Changing a nanobody against a TenpIN toxin, step by step

The target is a TenpIN family toxin from a bacterial type III toxin-antitoxin system.

Target sequence: MAKIKLHQLTQDFYDEHSHLTEIADKNSNGNLEDKGRGYGVLMIQIKGYQFAIPLRSKMKHKENFPTKVYTQHNKQYRKGLDYTKAIIITDPRFVSHRSFKIPQDEFLKIVNSENRIIQSFEKYVNRYVQAYNTGDENILRRYQFSTLQNYHTELGCVSITNYSEQQTS

Starting nanobody, numbered sequentially along the chain: EVQLLESGGGLVQPGGSLRLSCAASGRTSSIAFMAWFRQAPGKERELVSEINVGGNTNYADSVKGRFTISRDNSKNTLYLQMNSLKPEDTAVYYCNARRFGRIGSVDYWGQGTLVTVSS

Every structure and binding effect described here was computed rather than measured.

The first step made R102S and D107R in CDR3, and the variant scored far below the starting design. Binder R102 had formed a salt bridge with target E122, hydrogen bonded to Q45 and leaned on I118, while binder D107 had paired with target K5. The variant could not be placed reliably, so its contacts are unknown. Losing both charge pairs and possibly bringing arginine near K5 may explain the result. The starting design remained the template for further changes.

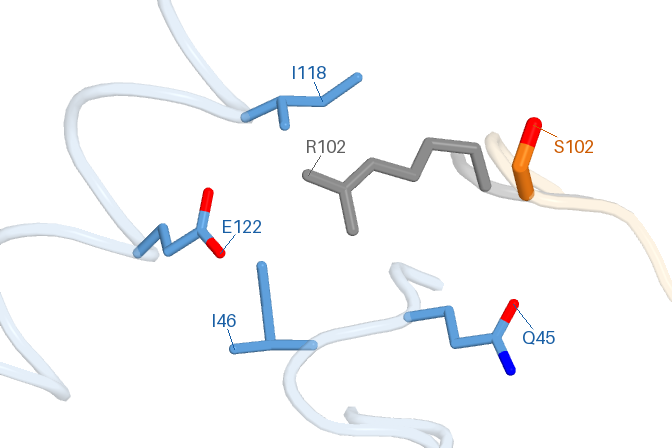
R102S laid onto the earlier design's pose, with the old side chain gray, the new one orange and target Q45, I46, I118 and E122 blue. In every panel, a dashed line is a polar contact in that particular model; the text counts only contacts that most of the models share.

Next, N56D in CDR2 and R98M in CDR3 gave a better predicted binder. Methionine gave up arginine's hydrogen bond to target H97 but lay against both H7 and H97, suggesting that a flexible nonpolar chain suits these rings. Binder 56, previously without a steady contact, now met target R93, as did binder N52, although the new aspartate also sat near the like charge of target D12. Either change could have supplied the gain, and both entered the template.

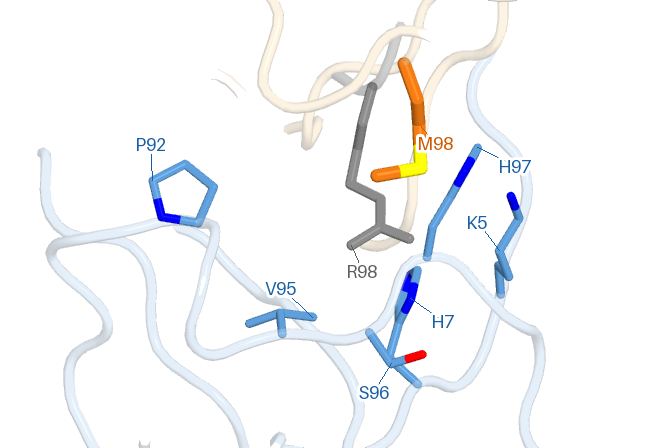
R98M with target K5, H7, P92, V95, S96 and H97.

F100L, in CDR3, was predicted to weaken binding. The phenylalanine had touched target H7, M43, Q50 and V95, whereas leucine reached only M43 and Q50. Binder E50 also lost a hydrogen bond to target H97. The broad ring probably spans this surface better than a smaller branched chain, and it was retained.

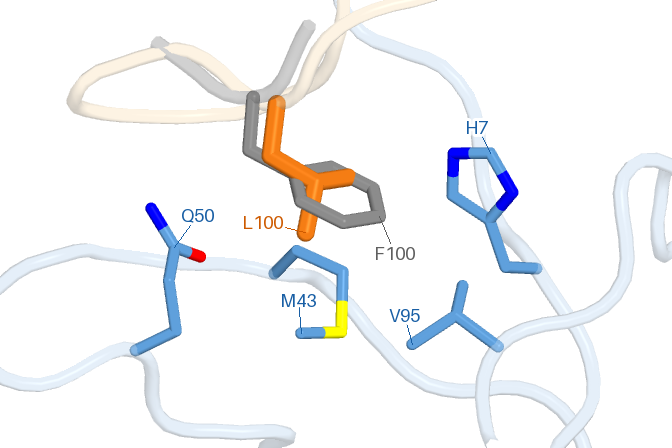
F100L with target H7, M43, Q50 and V95.

The CDR2 change N58R was predicted to be neutral. Asparagine had only grazed target R98, and arginine merely brushed target T10, D12 and R93. Binder D56 no longer sat close to target D12, but no salt bridge formed, and the template stayed as it was.

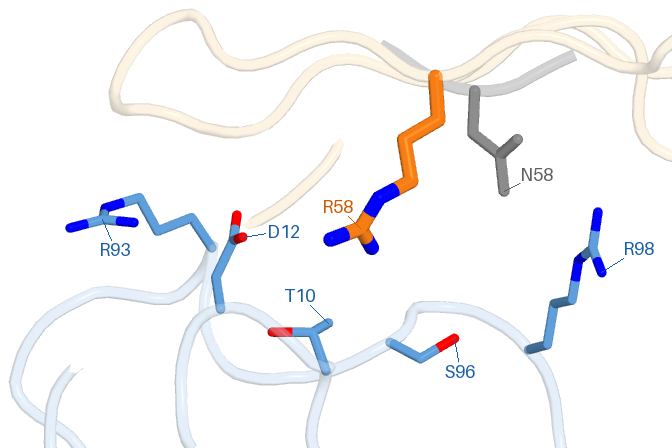
N58R with target T10, D12, R93, S96 and R98.

Pairing F33L in CDR1 with D56Y left predicted binding about the same. Leucine kept phenylalanine's contacts with target S96 and H97 but lost V95. Tyrosine removed the like-charge pairing and rested against target T10, D12 and R93. Binder L47 also reached target H97, and binder E50 hydrogen bonded to target S96. Gains and losses may have cancelled, and neither change was kept.

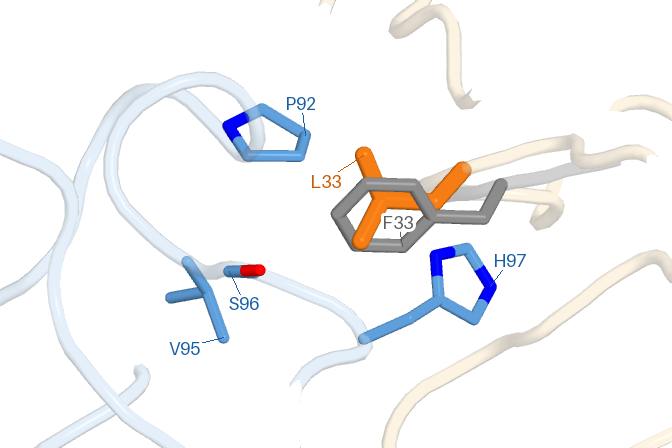
F33L with target P92, V95, S96 and H97.

G101D and G104R, both in CDR3, were together predicted to be neutral. Binder 101 went from glancing contact with target Q45 and Q50 to no steady contact. At 104, arginine met target A2 and K3 and formed a salt bridge with E114, but glycine's backbone hydrogen bond to target M43 was gone. Contacts also shifted in CDR1 and CDR2. The charge pair may only have compensated for the lost backbone bond, and both glycines stayed.

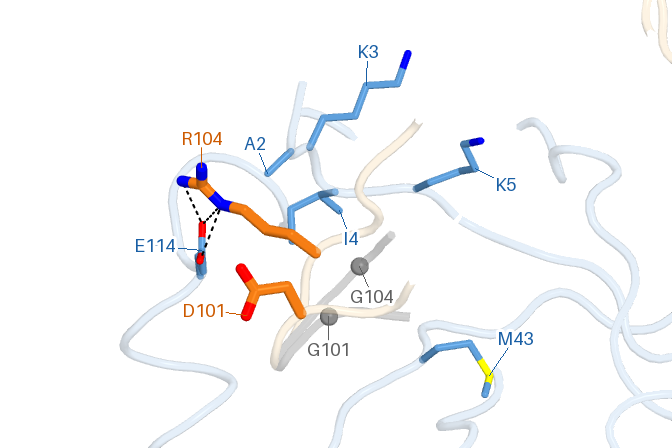
G104R and G101D with target A2, K3, I4, K5, M43 and E114.

With N52F in CDR2, the design scored level with the template. The ring kept asparagine's contact with target R93 and added P92, while binder M98 lost touch with target H97. Extra bulk here apparently traded one contact for another, and the change was dropped.

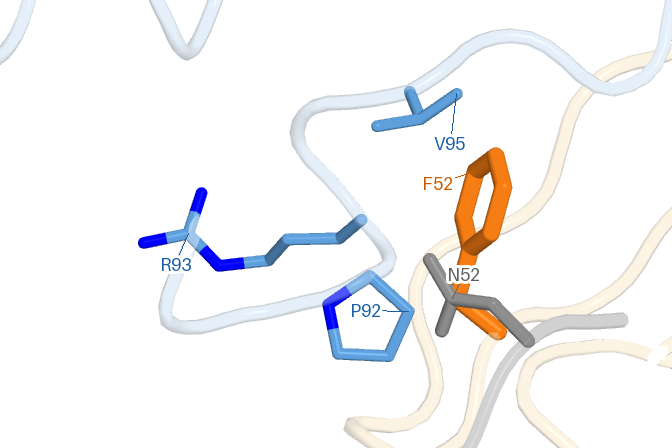
N52F with target P92, R93 and V95.

F33H with D56N made a poorer predicted binder. Histidine hydrogen bonded to the backbone of target P92 and V95 and still touched H97, but gave up phenylalanine's contact with S96. Asparagine stayed against target R93 without the like charge near D12, while binder E50 lost its hydrogen bond to target H97. New hydrogen bonds may not repay the cost of stripping water from a polar ring, though the two changes cannot be separated. Neither was adopted.

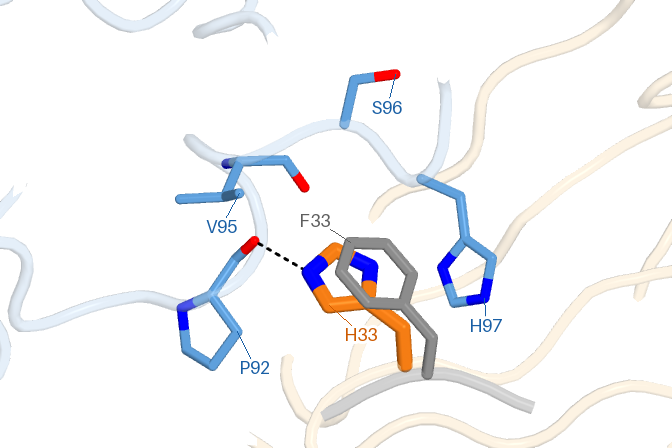
F33H with target P92, V95, S96 and H97.

At the same positions, F33G and D56S were predicted to strengthen binding. Glycine lost the ring's contacts but hydrogen bonded to target H97 through its backbone. Binder A35 now touched H97 too, and binder E50 hydrogen bonded to target S96, so removing the ring may have let this stretch of the target settle closer. Serine at 56 replaced the like-charge pairing with a hydrogen bond to target D12. The pair shared the credit and joined the template.

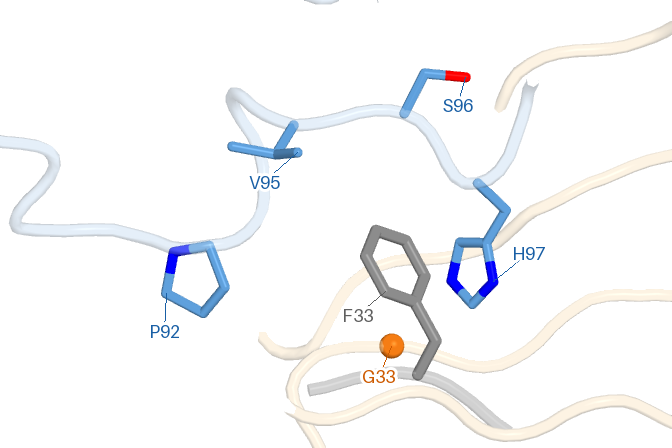
F33G with target P92, V95, S96 and H97.

The CDR3 pair R102V and I103A was predicted to be deleterious. Valine kept the backbone pairing with target Q45 but lost arginine's other interactions, including those with I118 and E122. Isoleucine had nestled among target I4, L42, I44, E114, I117 and I118, and alanine reached only E114 and I118. Underfilling this largely hydrophobic pocket is a likely cost, although it was not tested alone. The template was unchanged.

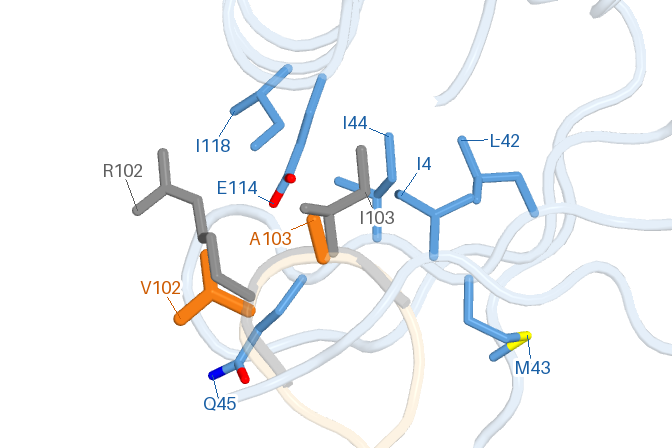
I103A and R102V with target I4, L42, M43, I44, Q45, E114 and I118.

N52S, made alone, scored above the template. Serine still touched target R93 but lacked asparagine's hydrogen bond to its backbone. Binder V53 also lost contact with target P92, and binder S56 lost its hydrogen bond to target D12. The contacts do not explain the gain, but the change was carried forward.

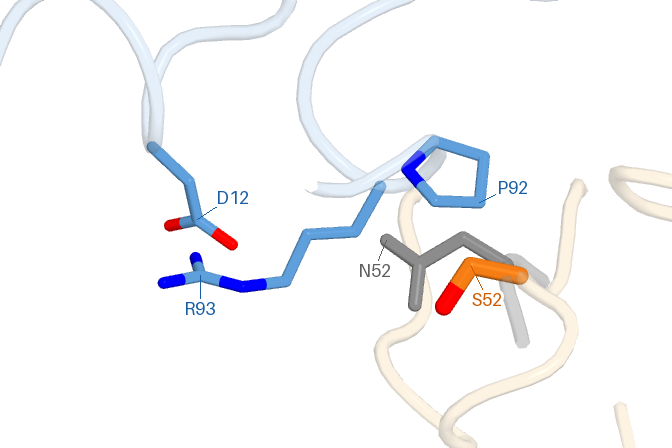
N52S with target D12, P92 and R93.

Combining S56A with the CDR3 change S105R was predicted to weaken binding. Alanine touched target R93 as serine had. Arginine preserved the backbone pairing with target K3 and the hydrogen bond to H7, and added a bond to the H97 backbone. It also pressed its positive charge against target K5, so crowding or repulsion may have outweighed the addition. Both serines stayed.

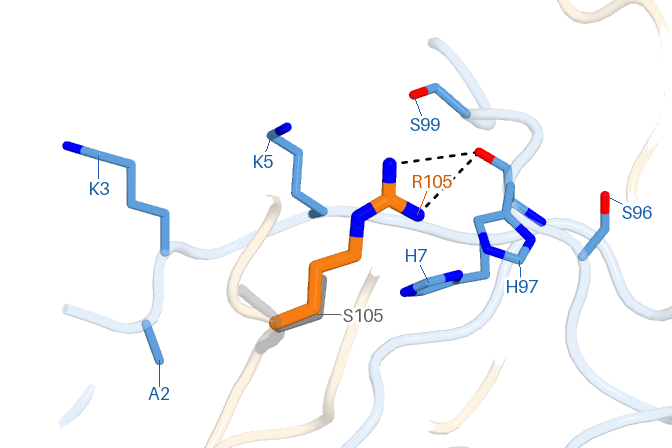
S105R with target A2, K3, K5, H7, S96, H97 and S99.

S56G together with R102K made no appreciable difference to predicted binding. Glycine had only faint contact with target R93, where serine had rested. Lysine kept arginine's hydrogen bonds to target Q45 and its contact with I118, but not the salt bridge with E122, which suggests that this bridge is dispensable. The template was retained.

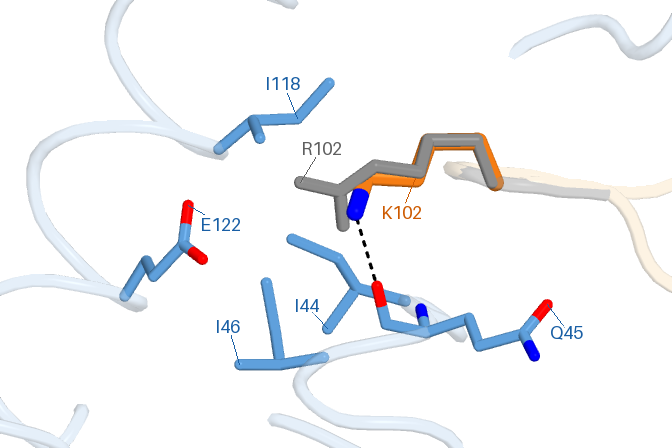
R102K with target I44, Q45, I46, I118 and E122.

On its own, S105E produced a poorer predicted binder. Glutamate kept serine's bonds to target K3 and H7, lay against K5 and H7, and added a salt bridge with K5. These contacts do not account for the loss. Since long side chains of either charge appeared in poorer designs, small size may matter more than charge at binder 105. Serine was kept.

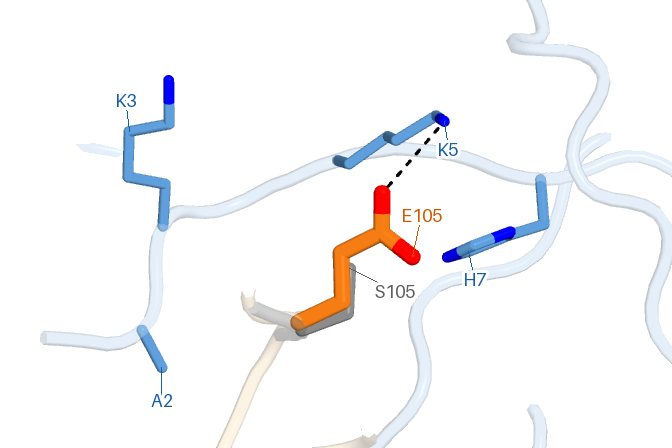
S105E with target A2, K3, K5 and H7.

I103Y and D107Y were jointly predicted to be neutral. Tyrosine at 103 kept isoleucine's pocket contacts and hydrogen bonded to the backbone of target I110. At 107, tyrosine exchanged the salt bridge with target K5 for contacts with K5, H7 and H97, including a bond to the H97 backbone. Binder F100 gained target P92, but binder R102 lost its bridge to target E122 and a bond to Q45, and binder S105 lost its pairing with target K3. The rings seemed to fit at their neighbors' expense and were not adopted.

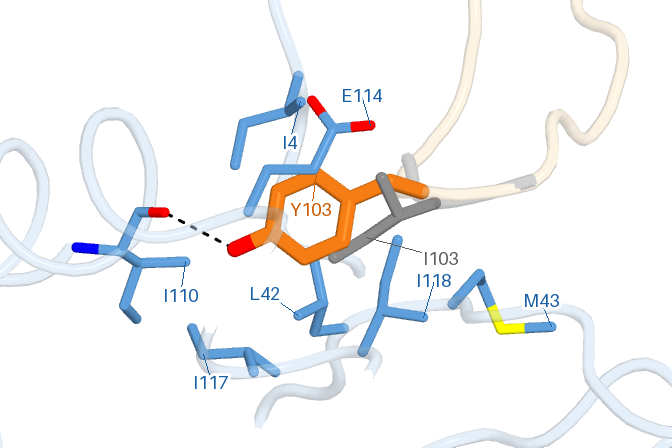
I103Y with target I4, L42, M43, I110, E114, I117 and I118.

The best design overall carried F33G, N52S, N56S and R98M. It was a far better predicted binder than the start, with a confidently modelled interface.

Final sequence: EVQLLESGGGLVQPGGSLRLSCAASGRTSSIAGMAWFRQAPGKERELVSEISVGGSTNYADSVKGRFTISRDNSKNTLYLQMNSLKPEDTAVYYCNAMRFGRIGSVDYWGQGTLVTVSS

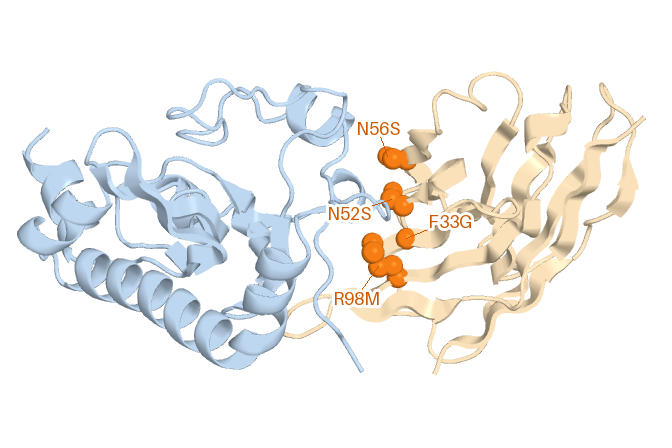
The final complex, with the target pale blue, the binder pale orange and side chains that differ from the start as orange spheres.

Against this target, the predictions favor a CDR3 that pairs its backbone with target Q45, M43 and K3 through binder 102, 104 and 105. They favor an aromatic ring at binder 100 against target M43, Q50 and V95, a long positive side chain at 102, and a sizable hydrophobic one at 103 in the pocket around target I4, L42, I44, I117 and I118. Small residues suit binder 104 and 105, while binder D107 complements target K5.

Target H97 is the other focus, surrounded by binder A35, F37, E50, N96 and M98, with binder E44 forming a salt bridge to target K101 farther along the loop. The favored combination has glycine at binder 33, methionine at 98, and serines at 52 and 56 beside target R93, though only N52S was tested alone. The predictions argue against shrinking binder 100, trimming 102 and 103 together, placing a long charged residue at 105, or disrupting the charge pairs at 102 and 107 with serine and arginine. An added salt bridge or hydrogen bond was not by itself enough to improve predicted binding.